# Side-chain edits in a minibinder against thioredoxin

A phenylalanine at the end of a helix anchored the binding site on bacterial thioredoxin, offering the binder both a nonpolar surface and a backbone hydrogen bond. The binder was a miniprotein of 89 residues. All structures and binding effects described here were computed, and experiments would be needed to confirm them.

Target sequence: MSQAVKPLKTQDFETEVLNNSKPVLLDFWAPWCGPCRMAKPILEQAAATFGDTVEVRTVNVDEEPALARAFGVQSIPTMVLMKDGKPIDAWVGVQPYDALVKRVESKAGLPPRVLRLN

Starting binder sequence: GSLTVSDAIARYFELNAEEKAFVREVDRRRAEGDLEALARYLRSSEVFIRAVARLSGSFSHEEVRAHLAAMGDEELYLLYLISIRPYAQ

The two are predicted to dock like this:
């Protein structure tokens, strides 16, 4: 059971991100951004890998400018990892799937996937 | 440039008593439901300006003040929520 990558609206940020008991990976993107479109299948794969342990949400900067500006997003794609109401990691640009997953698991304090395999 | 989430990420950050009292006052004002009034309070708060500068480690008080002055009301409240509010323990 994989979690879908879901859009986030500014009005839902406090309740769905800040008050979320799970880490939340935010993807700041726009339809006109070629590299952002290349990142999307990687994010979908990572979301499937994370399952219930990390939520993946997208923030369209054209539709959610206040949220993008509050995070100081100056270039896209920008990823922000949120945990316990705090931004705990951020980076710009596309990362390959394995690097993305390892970075999120390491920063969020999740055990490596090898240790979780049956 | 501008304030970024990278500037706000800290491995250790602790609010002092004045900053904790500021957070409590923001919470009280938030409950009143007037975002415009809350944003005016945030924008003019010297406690907030100093706290943001301290968290960033790289922006002066004047740079922070100018940045906050240029923000819209919703954006300013969101900045408070991601920069200072999380450290109010």
């Amino acid at each position: 059971m994989s979690q879908a990558v879901k859009p986030l609206k500014t009005q839902d940020f406090e309740t769905e991100v800040l008050n979320n008991s799970k880490p939340v990976l935010l993807d700041f993107w726009a339809p006109w951004c070629g590299p952002c479109r290349m990142a999307k299948p990687i994010l979908e794969q990572a979301a499937a890998t994370f399952g219930d342990t990390v939520e993946v949400r997208t923030v369209n900067v054209d539709e959610e400018p206040a949220l993008a500006r509050a995070f100081g997003v100056q270039s896209i794609p920008t990823m922000v990892l949120m945990k316990d109401g705090k931004p705990i990691d951020a980076w710009v640009g596309v990362q390959p799937y394995d690097a993305l997953v390892k970075r999120v698991e390491s920063k969020a304090g999740l055990p490596p996937r090898v240790l979780r395999l049956n | 440039g501008s304030l970024t989430v990278s500037d706000a990420i800290a491995r250790y950050f602790e609010l002092n008593a004045e900053e904790k009292a500021f957070v409590r006052e923001v919470d009280r004002r938030r409950a009143e439901g007037d975002l415009e009034a809350l944003a005016r309070y945030l924008r003019s708060s010297e406690v907030f300006i100093r706290a943001v500068a301290r968290l960033s480690g790289s922006f002066s008080h004047e740079e922070v003040r100018a940045h906050l002055a240029a923000m819209g009301d919703e954006e300013l409240y969101l900045l408070y929520l991601i920069s200072i509010r999380p450290y109010a323990q």

That phenylalanine, target Phe71, met Val5 from the binder's N-terminal loop and Ile82 from its fifth helix. The same helix covered target Phe13, Leu18, Ala66, Leu67 and Ala70, flanked by salt bridges to target Glu14 and Arg69. Each variant was compared with the parent sequence, meaning the best design up to that point. Residues below belong to the binder unless marked as the target's.

## Variant 1: Leu81Phe

Leu81, in the fifth helix, rested against target Glu14 and Leu18. Replacing it with phenylalanine was computed to be unfavorable. The variant could not be placed reliably on the target, so its contacts were unknown. The rigid ring may have been too bulky for the space that leucine filled.

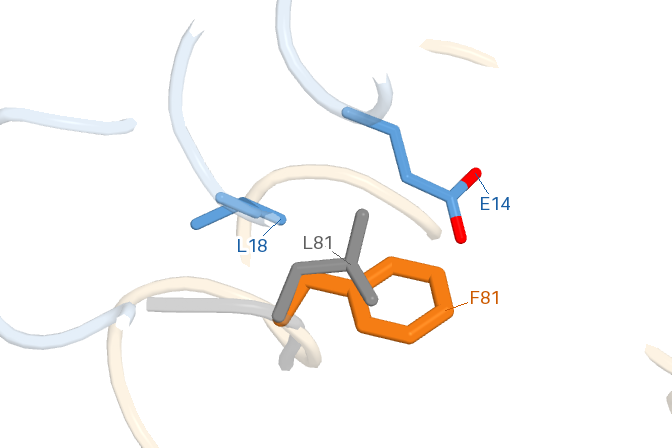
Leu81Phe beside target Glu14 and Leu18, with the old side chain in gray, the new one in orange and target residues in blue. Only one of the repeated predictions is pictured each time, with dashes for its possible hydrogen bonds; the text follows the consensus of the predictions, so the two can differ.

## Variant 2: Ile9Asn/Leu81Val

Ile9 in the N-terminal loop lay along target strand residues Pro87, Ile88 and Asp89, while Leu81 met target Glu14 and Leu18. Together, asparagine at 9 and valine at 81 were computed to be unfavorable. Asn9 held no lasting contact, and Val81 reached only target Leu18. Val5 also lost its backbone hydrogen bond and its packing against target Phe71 and Pro87. Both edits removed nonpolar surface, and either could have loosened the interface.

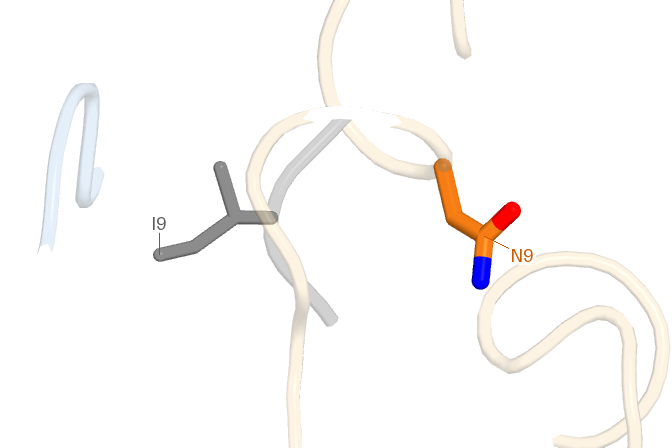
Ile9Asn, with the old binder laid onto the new pose and no target residue near enough to draw.

## Variant 3: Ser6Gln/Leu79Phe

Loop residue Ser6 only grazed target Ala90, as helical Leu79 did target Ala70. The change to glutamine and phenylalanine was computed to be favorable, and this variant became the parent sequence. Both new side chains stayed at the fringe of the same target residues, so the contacts did not explain the gain or assign it to either edit.

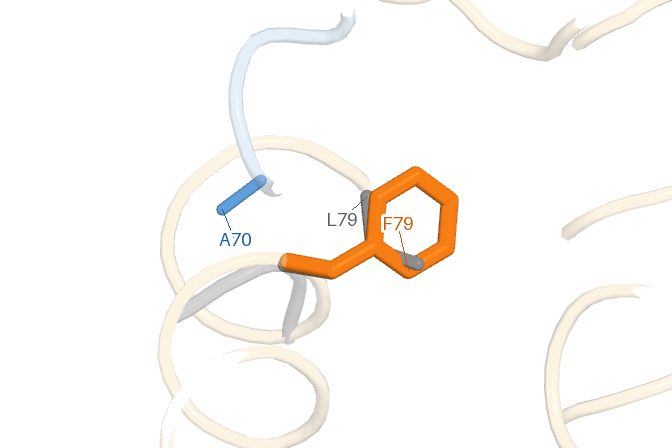
Leu79Phe next to target Ala70.

## Variant 4: Glu75Phe/Ile82Met

Two residues of the fifth helix changed together. Glu75 had formed a salt bridge with target Arg69 and touched target Ala66 and Ala70, while Ile82 had sat among target Phe13, Ala70, Phe71 and Pro87. The pair was computed to be strongly unfavorable, and no dependable model of the complex emerged. Losing the charge pair was one plausible cause, and trading a compact branched side chain for a flexible one was another.

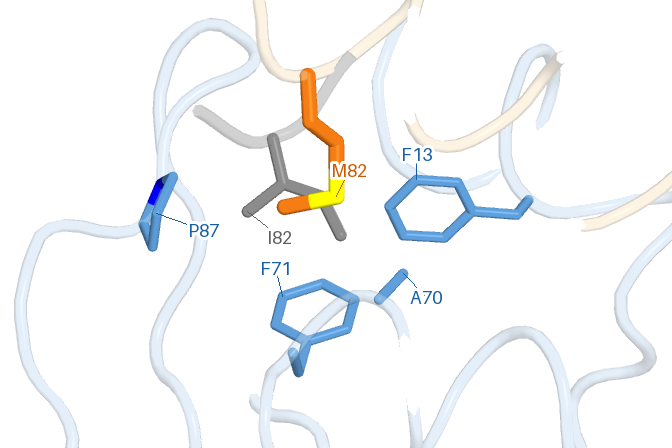
Ile82Met among target Phe13, Ala70, Phe71 and Pro87.

## Variant 5: Pro86Lys

Pro86, in the loop after the fifth helix, leaned on target Gly85 and Lys86. A lysine here was computed to be strongly unfavorable. It touched target Lys86 and Pro87 but left target Gly85. The edit probably made the loop more flexible while also bringing two positive charges together.

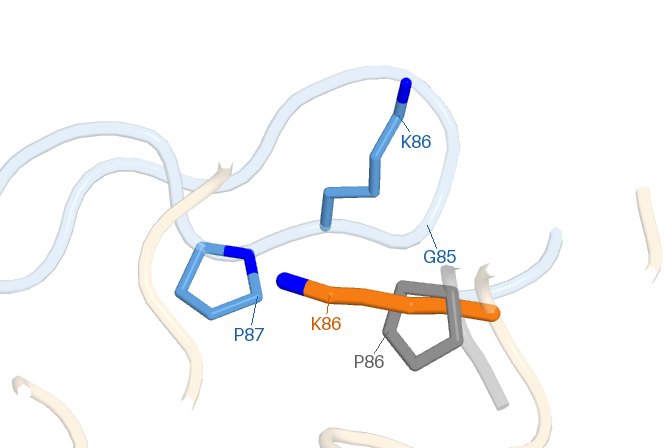
Pro86Lys beside target Gly85, Lys86 and Pro87.

## Variant 6: Phe79Met/Gln89Asn

Phe79 had only brushed target Ala70, and the C-terminal Gln89 had no stable partner on the target. Substituting methionine and asparagine was computed to be unfavorable. Met79 remained marginal and Asn89 stayed free, but Glu75 no longer packed against target Ala70. The ring at 79 may have helped position the helix, although the two edits were not separated.

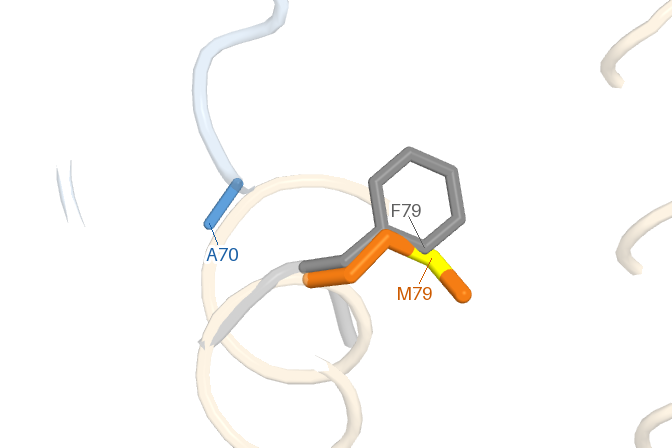
Phe79Met next to target Ala70.

## Variant 7: Pro86Ile

Isoleucine replaced the proline that contacted target Gly85 and Lys86. This edit was computed to be unfavorable, and Ile86 retained only the contact with target Lys86. An uncharged replacement thus also carried a cost, though a smaller one than lysine, consistent with a role for proline's ring in shaping the loop.

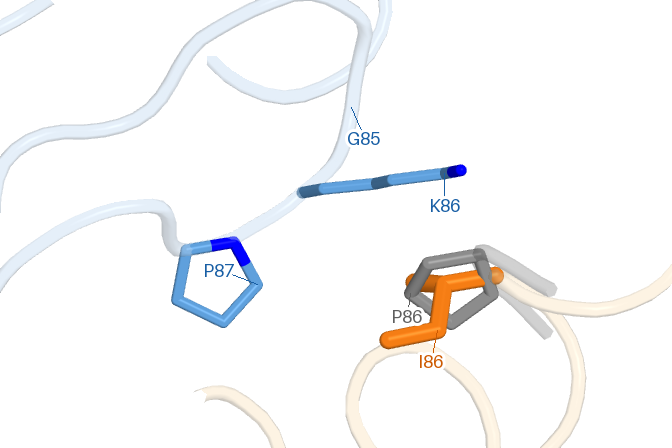
Pro86Ile beside target Gly85, Lys86 and Pro87.

## Variant 8: Leu78Glu/Phe79Met

Leu78 nestled against target Phe13, Ala66 and Leu67, while its neighbor Phe79 skimmed target Ala70. With glutamate and methionine in their places, the variant was computed to be strongly unfavorable. Its position on the target was uncertain. Met79 had already appeared in a milder loss, so the likely extra penalty came from putting a carboxylate on a nonpolar patch, where it would have to shed water.

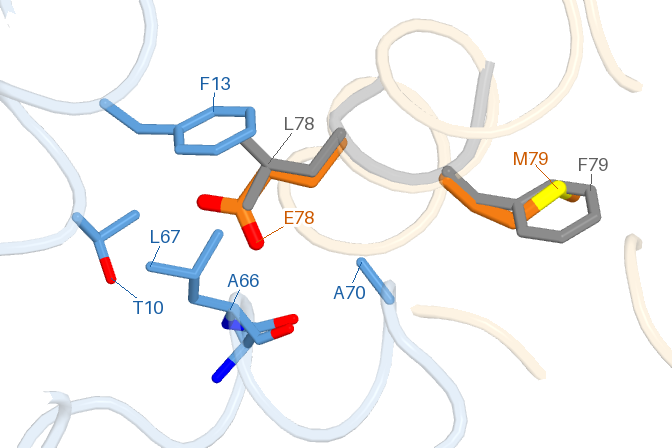
Leu78Glu/Phe79Met laid onto the earlier design's pose, with target Thr10, Phe13, Ala66, Leu67 and Ala70.

## Variant 9: Phe79Gln

Phe79, with its faint contact to target Ala70, was changed alone to glutamine. The result was computed to be strongly unfavorable. Gln79 was just as peripheral. Elsewhere, Gln6 gained packing on target Ala90, and Leu78 took over from Glu75 against target Ala70. These small shifts did not account for so large a loss, but a bulky nonpolar residue at 79 may have supported the binder's own structure.

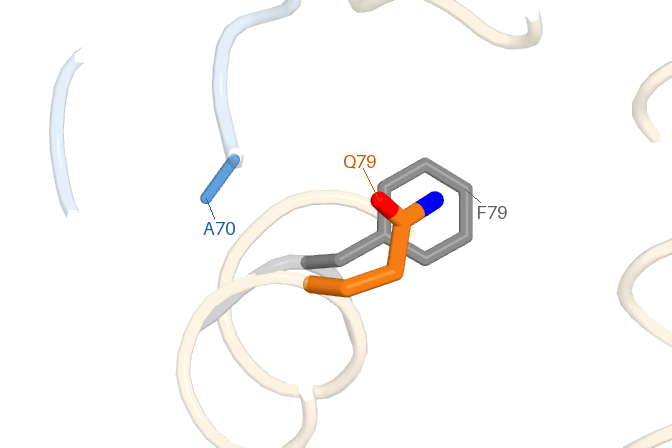
Phe79Gln next to target Ala70.

## Variant 10: Gln6Met/Tyr77Asn

Gln6 lightly touched target Ala90, and Tyr77 in the fifth helix just reached target Glu14. Methionine and asparagine at these positions were computed to be roughly neutral, so the parent sequence was kept. Met6 settled against target Ala90, whereas Asn77 had no persistent contact. A small gain may have offset a small loss, or neither edit mattered much.

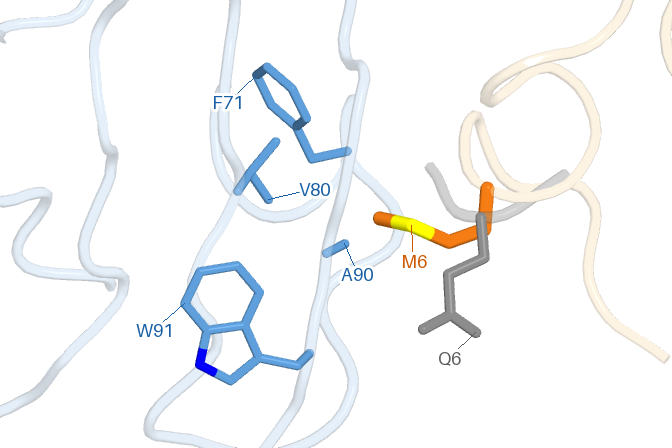
Gln6Met with target Phe71, Val80, Ala90 and Trp91.

## Variant 11: Ala8Met

Ala8, in the N-terminal loop, scarcely reached target Pro87. Lengthening it to methionine was computed to be strongly favorable, and the edit was carried into the parent sequence. Met8 packed against target Phe71, although Ile9 lost a contact with target Ala90. The long, flexible side chain probably covered aromatic surface that alanine could not reach, joining Val5 and Ile82 around the same target residue.

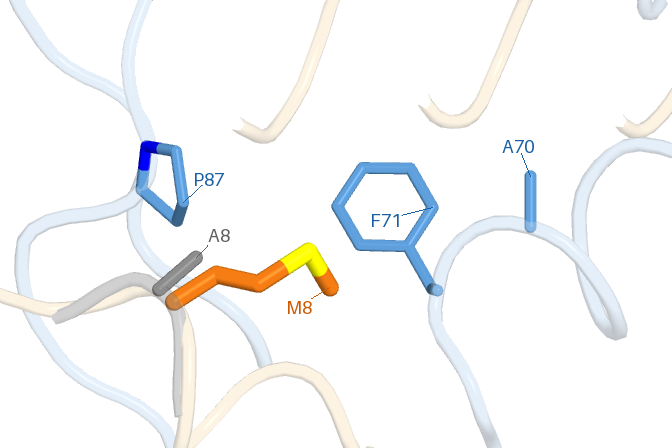
Ala8Met with target Ala70, Phe71 and Pro87.

## Variant 12: Glu74Val/Glu75Tyr

In the fifth helix, Glu74 touched target Ala66, while Glu75 paired with target Arg69 and contacted target Ala70. Exchanging the two acids for valine and tyrosine was computed to be strongly unfavorable. Val74 hardly reached target Thr10 and Ala66, and Tyr75 kept the packing without the salt bridge. Ile9 and Tyr77 gained contacts, but Met8 left target Phe71, Ile82 left target Pro87 and Pro86 left target Gly85. As in variant 4, an aromatic ring at 75 seemed a poor substitute for the charge, though neither variant isolated that edit.

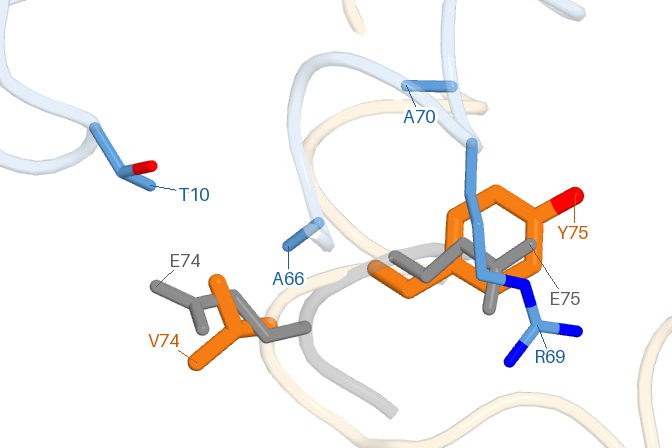
Glu74Val/Glu75Tyr with target Thr10, Ala66, Arg69 and Ala70.

## Variant 13: Leu3Ala/Gln6Ile

Both loop residues were peripheral, with Leu3 near target Gly72 and Gln6 near target Ala90 and Trp91. The combination of alanine and isoleucine was computed to be unfavorable. Ala3 stayed marginal and Ile6 packed on target Ala90, but Met8 lost target Phe71, and Ile82 lost target Ala70 and Pro87. The loop may have shifted, gaining an outer contact at the expense of more central ones.

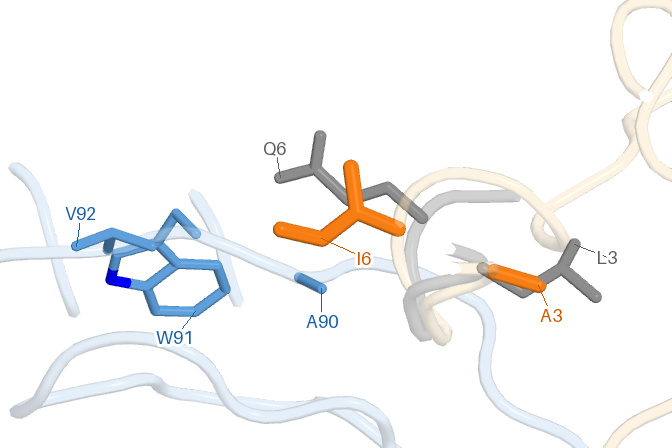
Leu3Ala/Gln6Ile with target Ala90, Trp91 and Val92.

## Variant 14: Gly1Gln

The N-terminal Gly1 made no consistent contact with the target. Glutamine in its place was computed to be about neutral and was not retained. Gln1 found no steady partner either, as might be expected of a mobile chain end.

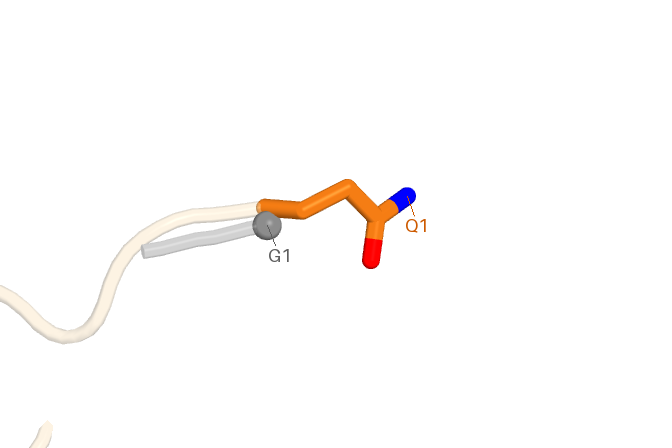
Gly1Gln, with no target residue close enough to be shown.

## Variant 15: Gly1Gln/Ser2Phe

The same edit at the free Gly1 was combined with phenylalanine in place of Ser2, which by then only grazed target Gln74. This pair was computed to be favorable and became part of the parent sequence. Both new residues lightly touched target Gln74. Further away, Val5 gained target Ala90, and Tyr77 packed against and hydrogen-bonded to target Glu14, while Pro86 lost target Gly85 and Tyr87 lost target Lys86. Since Gly1Gln alone had been neutral, the gain probably depended on Phe2, alone or with Gln1, perhaps through a small change in how the binder sat.

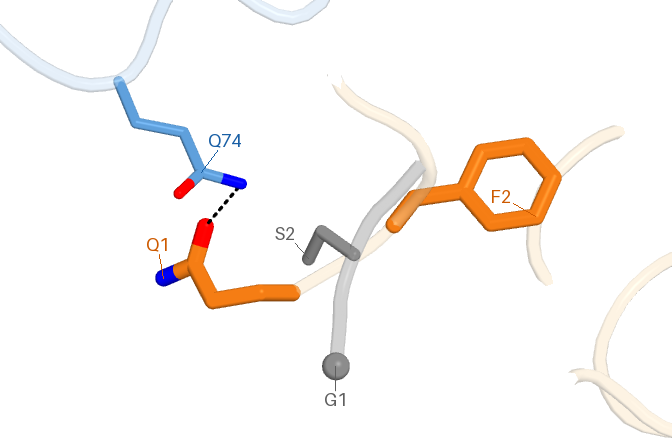
Gly1Gln/Ser2Phe near target Gln74.

## Variant 16: Thr4Leu/Glu75Asp

Loop residue Thr4 lay against target Gln74, and Glu75 contacted target Ala70 while bridging to target Arg69. Leucine and aspartate here were computed to be unfavorable. Leu4 kept its partner, and Asp75 kept the salt bridge but touched target Ala66 instead of Ala70. Pro86 and Tyr87 recovered their earlier contacts, while Arg30 and Tyr77 both let go of target Glu14. The shorter acid may have pulled the binder away from that side of the site, though Leu4 could also have contributed.

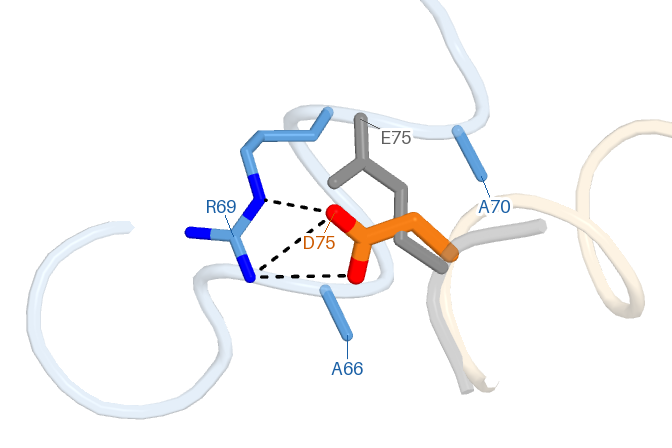
Glu75Asp with target Ala66, Arg69 and Ala70.

## Variant 17: Ile82Phe

Ile82 filled the space between target Phe13, Ala70, Phe71 and Pro87. Enlarging it to phenylalanine was computed to be strongly unfavorable. Phe82 held only target Phe71 and Pro87, and Met8, Glu74 and Glu75 lost their packing on target Phe71, Ala66 and Ala70, respectively. The ring most likely did not fit and wedged the surfaces apart.

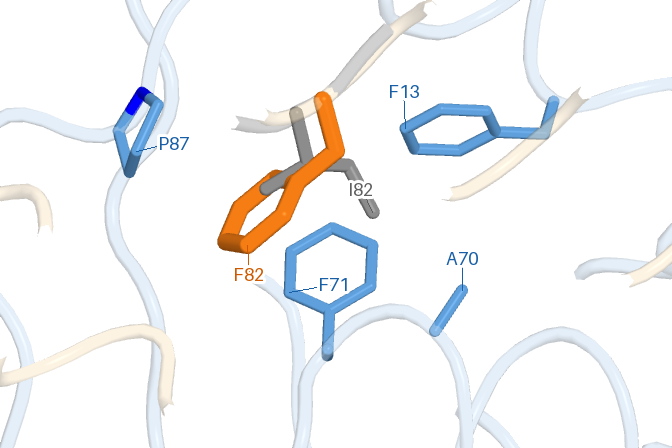
Ile82Phe among target Phe13, Ala70, Phe71 and Pro87.

## Variant 18: Ile9Arg/Arg30Ala

Ile9 covered target Pro87, Ile88 and Asp89, and Arg30 in the first helix formed a salt bridge with target Glu14. Arginine at 9 with alanine at 30 was computed to be unfavorable. Arg9 made a new salt bridge with target Asp89 but left the other strand residues. Ala30 had no stable contact, and Leu78 gained target Thr10. The new charge pair apparently did not repay the combined loss of strand packing and the original bridge.

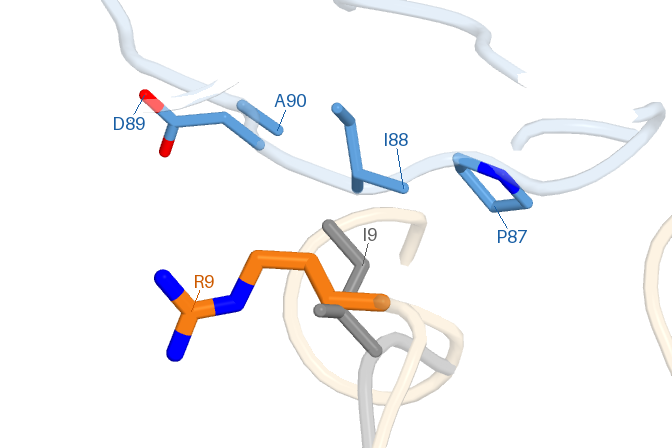
Ile9Arg along target Pro87, Ile88, Asp89 and Ala90.

## Gly1Gln/Ser2Phe/Ser6Gln/Ala8Met/Leu79Phe

The best design overall was variant 15, which also carried the edits of variants 3 and 11. Relative to the start, it was computed to be strongly favorable, and its interface was predicted with confidence.

Final binder sequence: QFLTVQDMIARYFELNAEEKAFVREVDRRRAEGDLEALARYLRSSEVFIRAVARLSGSFSHEEVRAHLAAMGDEELYLFYLISIRPYAQ

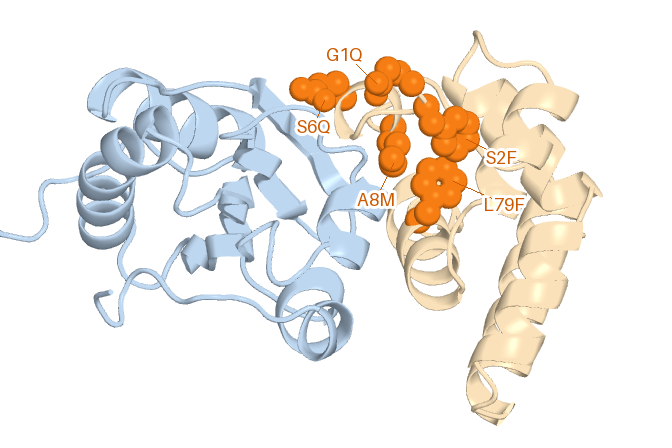
The whole final complex, with the target in pale blue, the binder in pale orange and side chains that differ from the start as orange spheres.

## What this target wants from a binder

The predictions favored close-fitting nonpolar side chains around target Phe71 and Phe13. Val5 supplied the backbone hydrogen bond, Met8 gave the clearest gain from a single edit, and Ile9 covered the neighboring target strand. On the fifth helix, Leu78, Leu81 and Ile82 were preferred. Size appeared to matter, since phenylalanine alone at either 81 or 82 was unfavorable.

Around this core, the preferred designs paired Glu75 with target Arg69, and Arg30 and Tyr77 with target Glu14, although these positions were only edited alongside others. The models also favored proline at 86 and phenylalanine at 79 and probably at 2, even though those two rings made little direct contact.

The predictions argued against polar or charged replacements at 9, 78 and 79, a lysine facing target Lys86, and removing or shortening the acid at 75. Of these, only the edits at 79 and 86 were examined singly. New contacts at the rim did not rescue any variant in which Met8 had slipped off target Phe71.